Designing a helical minibinder against UPF0102 protein CA12_31630

A surface that mixes nonpolar side chains, exposed backbone and charged groups poses an awkward chemical problem: a binder must cover the nonpolar parts without stripping water from polar groups that it cannot pair. The site considered here, on UPF0102 protein CA12_31630 from Alienimonas, was such a surface. All structures and binding effects described below were computed predictions rather than measurements.

Target sequence: MLQGLRNRWLGDRGERIAERALREAGVKILHRQRRTRCGELDLIGRDGDGRFVFCEVKTRTAGPGETPRFGRPAEAVTLAKQRQITRSALAFLKAEGLLGEAACRFDVVEVVTPEDGGEPVVTHLPHAFEATGVDSMFS

Starting binder sequence: NPDEEKRERLKFLLLIARDMFNEFKELGKEVAESGGNASKELLEEFADAREDFVEIVRAIIKLLQ

Backbone model:
Amino acid sequence: MLQGLRNRWLGDRGERIAERALREAGVKILHRQRRTRCGELDLIGRDGDGRFVFCEVKTRTAGPGETPRFGRPAEAVTLAKQRQITRSALAFLKAEGLLGEAACRFDVVEVVTPEDGGEPVVTHLPHAFEATGVDSMFS
Amino acid sequence: NPDEEKRERLKFLLLIARDMFNEFKELGKEVAESGGNASKELLEEFADAREDFVEIVRAIIKLLQ
Repeated sequence: MLQGLRNRWLGDRGERIAERALREAGVKILHRQRRTRCGELDLIGRDGDGRFVFCEVKTRTAGPGETPRFGRPAEAVTLAKQRQITRSALAFLKAEGLLGEAACRFDVVEVVTPEDGGEPVVTHLPHAFEATGVDSMFS
Repeated sequence: NPDEEKRERLKFLLLIARDMFNEFKELGKEVAESGGNASKELLEEFADAREDFVEIVRAIIKLLQ
């Protein structure tokens, strides 16, 4: 029982860290782990200009001997994942009656936990991708 | 800037419209190639893609009015 609770805390910690990074960037958080018929959206917010911000959170543990560093590029979100996030965003906007009512952007936050359990390193990539599943399908 | 914001809204809708149109086309091809034996799951995906595309087009039209 205690191991399952501890595992939930560790998983939830990564999202709380990412949420703080978005707030520091001026994003008001609206939803966490929002389910849609097309998939789950990790974090949904609004920036200071009123855009919807759809943020994918990537959590990993630093590799053996790796020293996490500020400014490292976040690991790429695959095109398949970008498409799924885009479809989930569409589903969310439709369900809320908000499709076309505001601009949208897609962010990525990477949270890298050091091997020894020290302070995580957070990289926020604003405007990380466009609705790019669209572009690959037109080619 | 309100004009830039409107252009960003349009860009997002156009990108999604293109994606949903391509999906609608590909699913329609799969349905046609099934010879009337398309699974329920495939038919539902086809209907969903069509509905999504139509709703996006409506949002674009509304934005441009």

The 65-residue binder met the target with two helices. Helix 1 supplied most of the nonpolar contact along with several salt bridges, while helix 2 lay against target R37, L90, K94, L99 and E101. Each variant was made from the running best, initially the starting design, and compared with it.

1. R9→H + A59→R. Binder R9, on helix 1, hydrogen-bonded to the backbone of target G100 and lay against A102 and A103; binder A59, on helix 2, touched target L99. The predicted bottom line was much poorer binding. No reliable bound arrangement emerged. Histidine may have lacked the reach of arginine, or the bulk at position 59 may have crowded the interface.

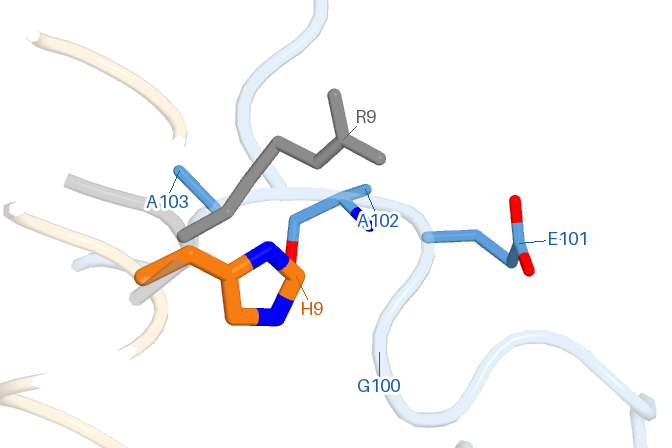
R9→H beside target G100, E101, A102 and A103, with the old side chain gray, the new one orange and target residues blue. Each close-up shows one of several predicted models, with close polar atoms joined by dashes; the discussion ignores those that don't recur across predictions.

2. F12→Y + R18→L. On helix 1, F12 rested among target L93, C104 and F106, and R18 touched target V134. Incorporating the pair was predicted to reduce affinity sharply. The binder could not be placed with confidence. Burying a hydroxyl among nonpolar groups was a plausible cost, although the replacement at position 18 could also have contributed.

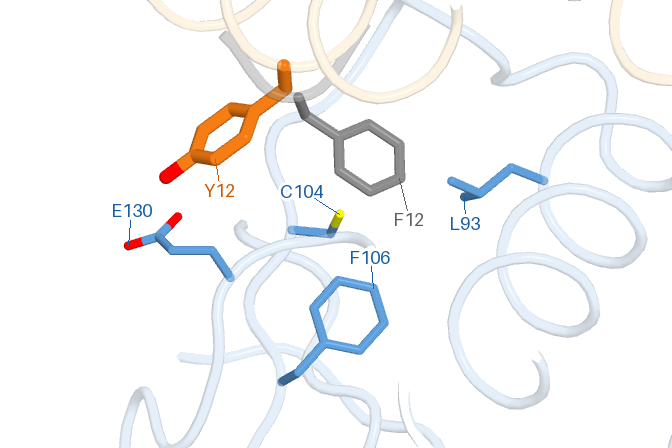
F12→Y with target L93, C104, F106 and E130.

3. I16→L + K25→V. On helix 1, I16 contacted target T86 and L90, whereas K25 had no lasting contact with the target. In predicted binding against the running best, the advantage went to the variant, and both replacements were carried forward. L16 retained only L90, V25 found no steady partner, and binder E55 lost its salt bridge to target K94. These contacts did not explain the gain; leucine's greater preference for helices was one possibility.

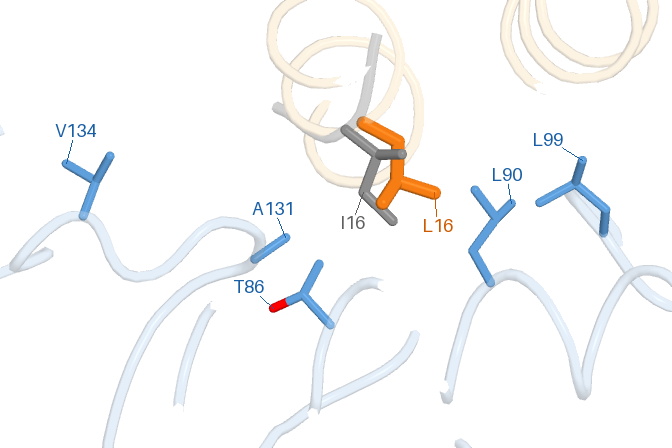
I16→L with target T86, L90, L99, A131 and V134.

4. E8→D + M20→L. On helix 1, E8 formed a salt bridge with target R51 and touched A103, while M20 lay across target R87 and L90. What the pair did, in the model, was greatly reduce binding. D8 kept the bridge but left A103, L20 only grazed L90, and binder L15 lost target A131, although binder I56 gained target L99. The shorter side chains probably filled the interface less well.

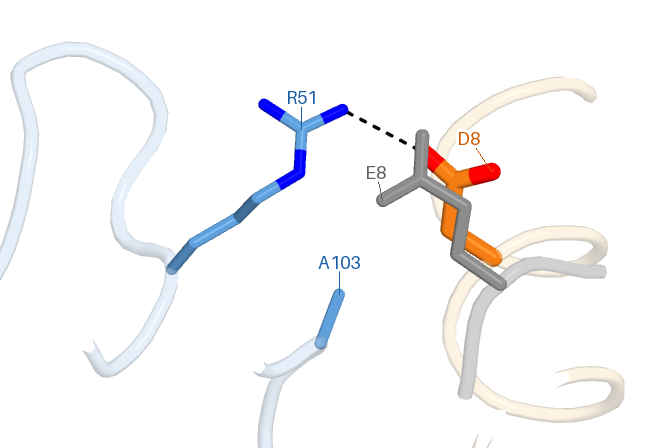
E8→D with target R51 and A103.

5. E5→A + E23→D. Near the start of helix 1, E5 brushed target A102 and A103; farther along, E23 lay against target R87 and paired with its charge. The variant, set against the running best, was a weaker predicted binder. A5 scarcely reached A103, while D23 bridged to both target R83 and R87. The contacts gave no clear cause, but showed that an added salt bridge did not guarantee a gain.

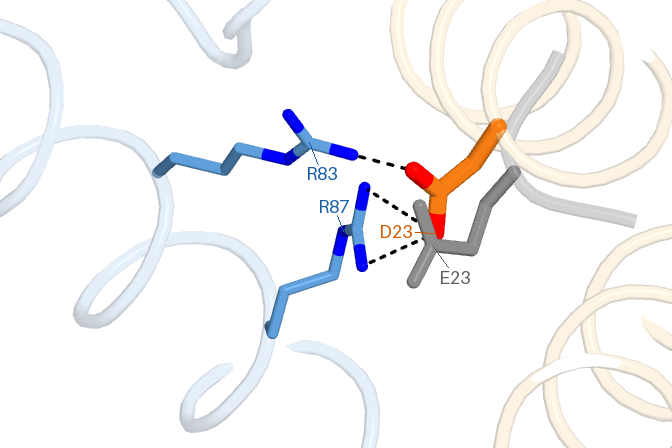
E23→D with target R83 and R87.

6. D48→A + E55→I. On helix 2, D48 formed a salt bridge with target R37, and E55 leaned on target K94. On balance, predicted binding was essentially unaffected, and the running best was retained. A48 made only glancing contact with R37, while I55 still lay against K94. The lost bridge may have been worth little, as is common where water competes for charges.

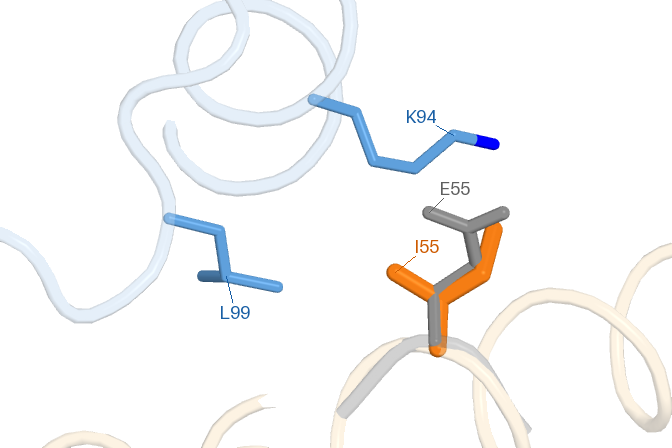
E55→I with target K94 and L99.

7. R9→K + F12→L. Binder R9 held the backbone of target G100, and binder F12 contacted target L93, C104, F106 and A131. Introducing these replacements was expected to reduce affinity severely. No dependable complex was obtained. Keeping a positive charge and a nonpolar side chain was not enough, suggesting that the particular shape of arginine, phenylalanine or both mattered.

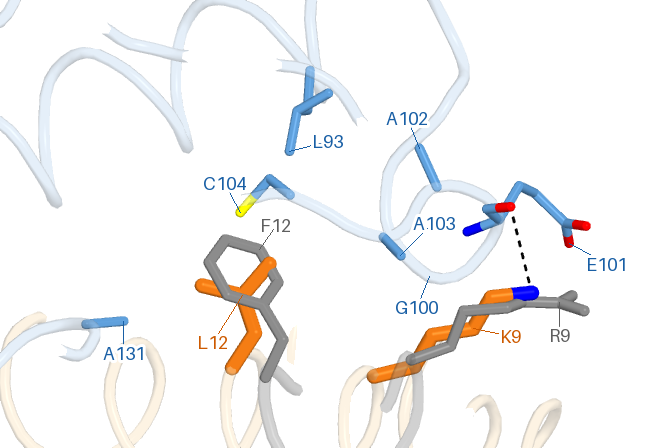
R9→K + F12→L with target L93, G100 to C104, and A131.

8. R9→Y + D52→W. Binder R9 lay along the target loop at G100, A102 and A103; D52, on helix 2, bridged target R37 and K94 and touched L90. The computed binding comparison gave a large advantage to the running best. The variant's position on the target was uncertain. Either aromatic ring might have been a poor substitute for the polar interactions it displaced.

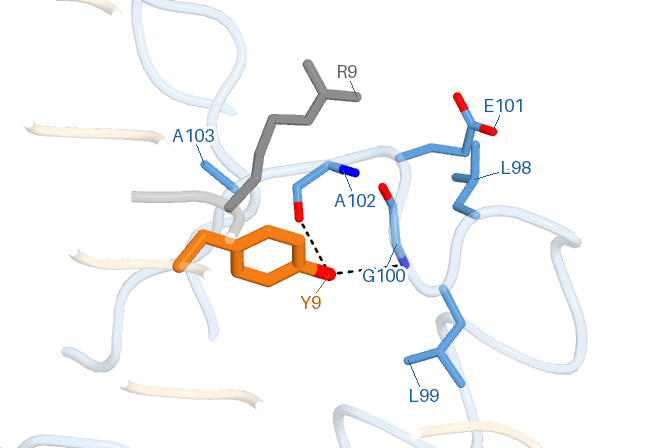
R9→Y with target residues L98 to A103.

9. E8→Q + D19→E. Binder E8 paired with target R51, while D19, on helix 1, bridged target R83 and R87 and touched T132. The basic effect, as modelled, was to reduce binding. Neutral Q8 lost its bridge and only brushed target A103. E19 kept R83 and met target T86 but left R87. Elsewhere, binder D48 lost its bridge to target R37, and binder E55 regained one to target K94. Missing charge at position 8 or extra length at 19 could have been responsible.

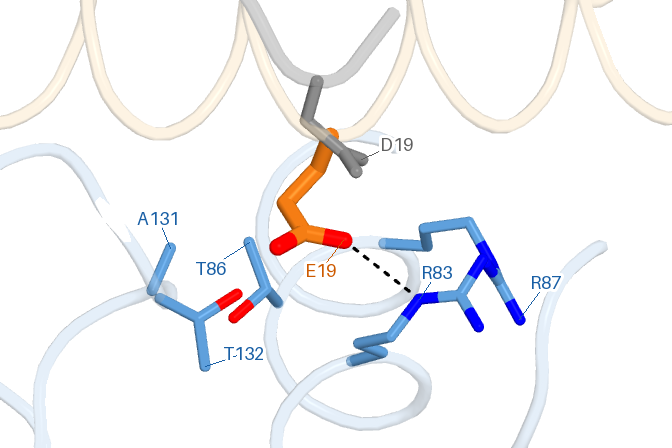
D19→E with target R83, T86, R87, A131 and T132.

10. D52→H + K62→E. On helix 2, D52 paired with target R37 and K94, and K62 with target E101. Set against the running best, this variant was predicted to be a far weaker binder. H52 offered only a hydrogen bond to K94, and E62 had no stable contact, although binder E55 formed a bridge to K94. Poorer charge matching was the likely reason, since an acid had been removed from between basic residues and another placed near E101.

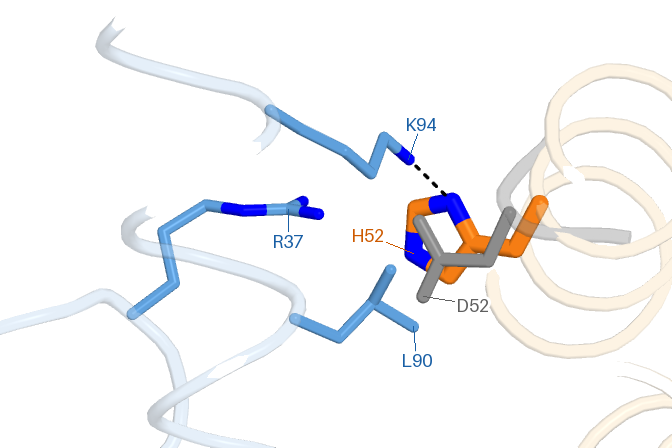
D52→H with target R37, L90 and K94.

11. E5→Y + E55→D. Binder E5 only skimmed target A102 and A103, and binder E55 rested on target K94. The net prediction was improved binding, and this variant became the running best. Y5 lay against A103 and hydrogen-bonded to the backbone of target D49 and A103. D55 added a salt bridge to K94, and binder R18 gained a hydrogen bond to target T132. Both helices may have been better anchored, but neither replacement could be credited alone.

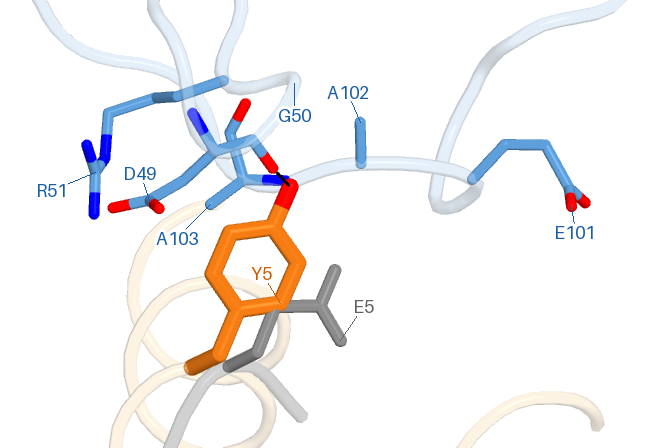
E5→Y with target D49 to R51 and E101 to A103.

12. E8→P + A59→L. Binder E8 engaged target R51 and A103, and the small binder A59 sat against target L99. Incorporating both changes was predicted to reduce affinity greatly. The binder adopted a different orientation, with P8 grazing target V134 and L59 contacting target L90 and L99. Proline, which lacks a backbone amide hydrogen, may have disturbed helix 1 besides removing the bridge, and leucine may have needed more room than the original arrangement allowed.

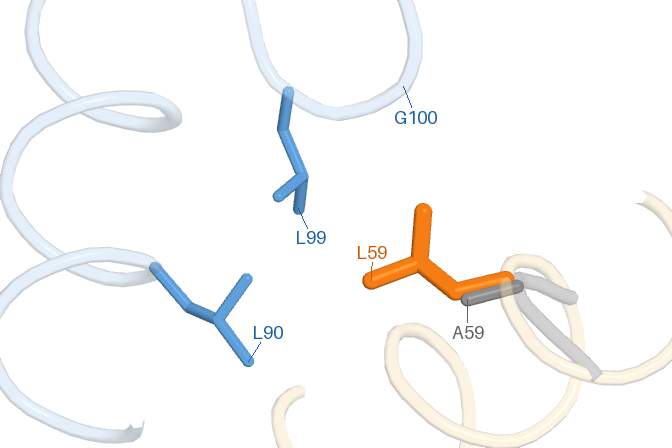
A59→L with target L90, L99 and G100, the old binder superimposed on the new pose.

13. R9→N + E51→P. Binder R9 contacted target G100, A102 and A103, while binder E51, on helix 2, hardly reached target K94. In modelled binding, the advantage lay heavily with the running best. N9 preserved the G100 hydrogen bond and the A103 contact but lost A102, and P51 remained marginal. Such modest contact changes did not readily explain so large a loss; strain from proline within a helix might have.

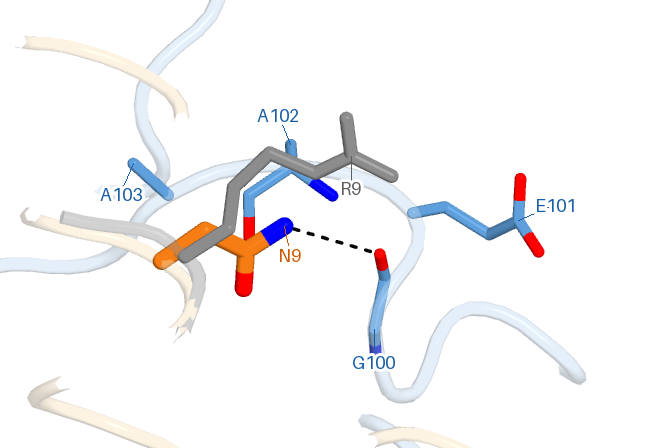
R9→N with target G100, E101, A102 and A103.

14. Y5→R + D52→W. Binder Y5 held the backbone of target D49 and A103, and binder D52 bridged target R37 and K94. What these replacements did was cut predicted binding substantially. R5 formed a salt bridge with D49, and W52 spread over target R37, C38, L90 and A91, while binder R18 lost its bond to target T132. The new contacts apparently did not repay the lost hydrogen bonds and charge pairs.

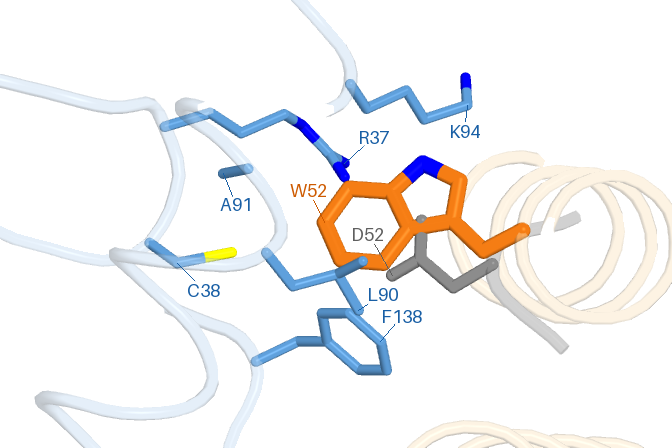
D52→W with target R37, C38, L90, A91, K94 and F138.

15. L15→F + D19→E. On helix 1, L15 touched target A131, and D19 paired with target R83 and R87. Beside the running best, the variant was a weaker binder in the prediction. F15 reached target T86, F106, E130 and A131, but E19 merely touched T86. Binder F12 lost A131, binder R18 lost target T132, and binder K11 switched its bridge from target E130 to D135. The larger side chains may have displaced their neighbours; D19→E had again accompanied a loss, though never on its own.

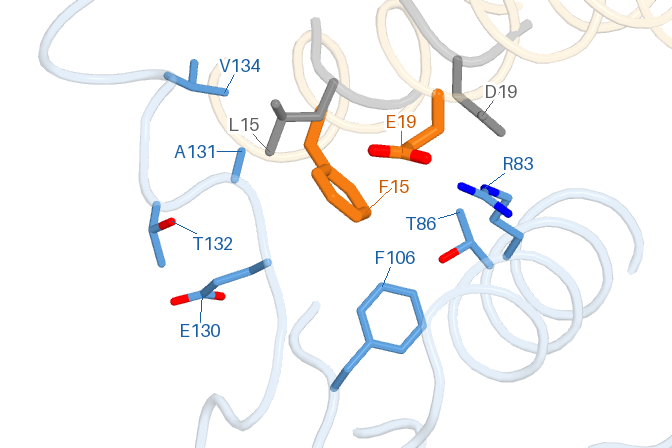
L15→F + D19→E with target R83, T86, F106, E130 to T132, and V134.

16. D19→N + E23→N. Binder D19 formed salt bridges with target R83 and R87, and binder E23 also paired with R87. The computed bottom line was binding about unchanged, so the running best stayed. N19 hydrogen-bonded to the backbone of target A131 and T132, and N23 to R87. Binder L16 gained A131, while binder R18 lost its bond to T132. Neutral hydrogen bonds seemed able to stand in for charge pairs here.

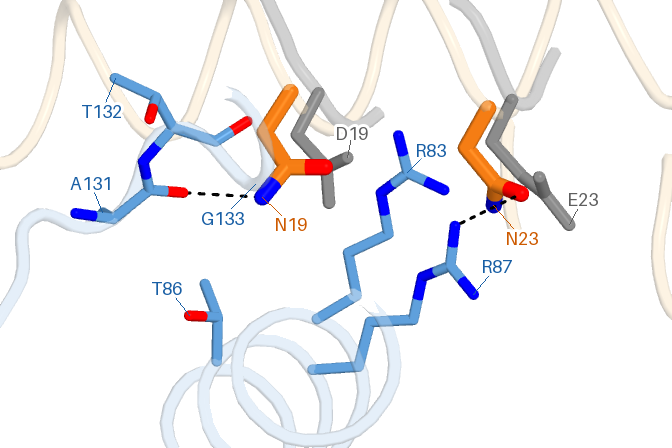
D19→N + E23→N with target R83, T86, R87 and A131 to G133.

17. Y5→V + F12→I. Binder Y5 bonded to the target backbone at D49 and A103, and binder F12 nestled among target L93, C104, F106 and A131. Making both replacements was expected to lower affinity steeply. V5 had no persistent contact, and I12 only grazed C104. These short, branched side chains probably could not reach the surfaces that the rings had covered.

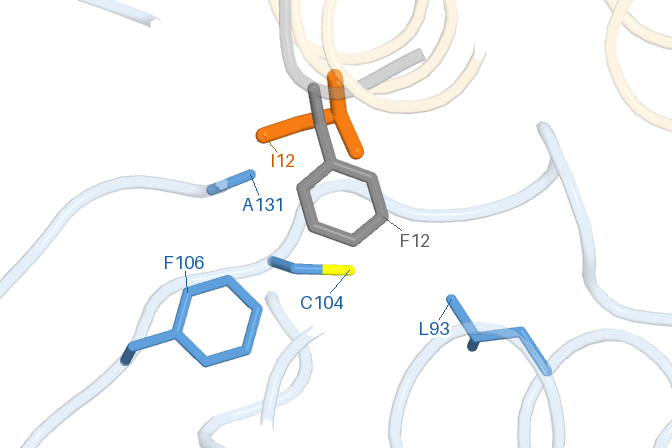
F12→I with target L93, C104, F106 and A131.

18. R9→A + F12→Y. Binder R9 hydrogen-bonded to the backbone of target G100, and binder F12 occupied the nonpolar patch around target C104 and F106. Predicted binding favored the running best by a wide margin. No trustworthy placement was found, leaving the new contacts unknown. Loss of the arginine's interactions, burial of a hydroxyl, or both could have accounted for the result.

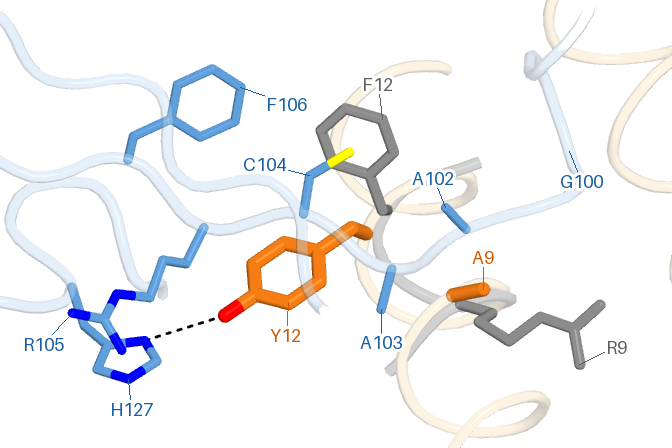
R9→A + F12→Y with target G100, A102 to F106, and H127.

The best design overall was variant 11, which carried E5→Y + I16→L + K25→V + E55→D relative to the start. Its predicted binding was far better than that of the starting design, and its interface was modelled with confidence.

Final binder sequence: NPDEYKRERLKFLLLLARDMFNEFVELGKEVAESGGNASKELLEEFADAREDFVDIVRAIIKLLQ

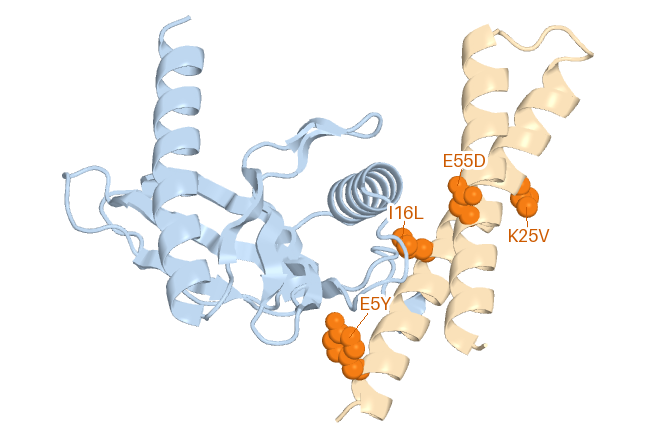
The whole final complex, with the target pale blue, the binder pale orange and the side chains that differ from the start as orange spheres.

For this target, the predictions favored a nonpolar centre on binder helix 1: phenylalanine at 12 against target L93, C104, F106 and A131, supported by leucines at 13, 15 and 16 and methionine at 20. Beside it, they favored tyrosine at 5 and arginine at 9 to hydrogen-bond to target backbone, and glutamate at 8 facing target R51. On helix 2, the preferred set was aspartate at 52 between target R37 and K94, aspartate at 55, a small residue at 59 and lysine at 62 opposite target E101. Charge appeared dispensable at binder positions 48 and 55, and at 19 and 23 when both were asparagine. Because replacements came in pairs, these assignments remained inferences. The predictions argued against replacing binder R9, F12 or D52, lengthening the side chain at 19, or putting proline into either helix.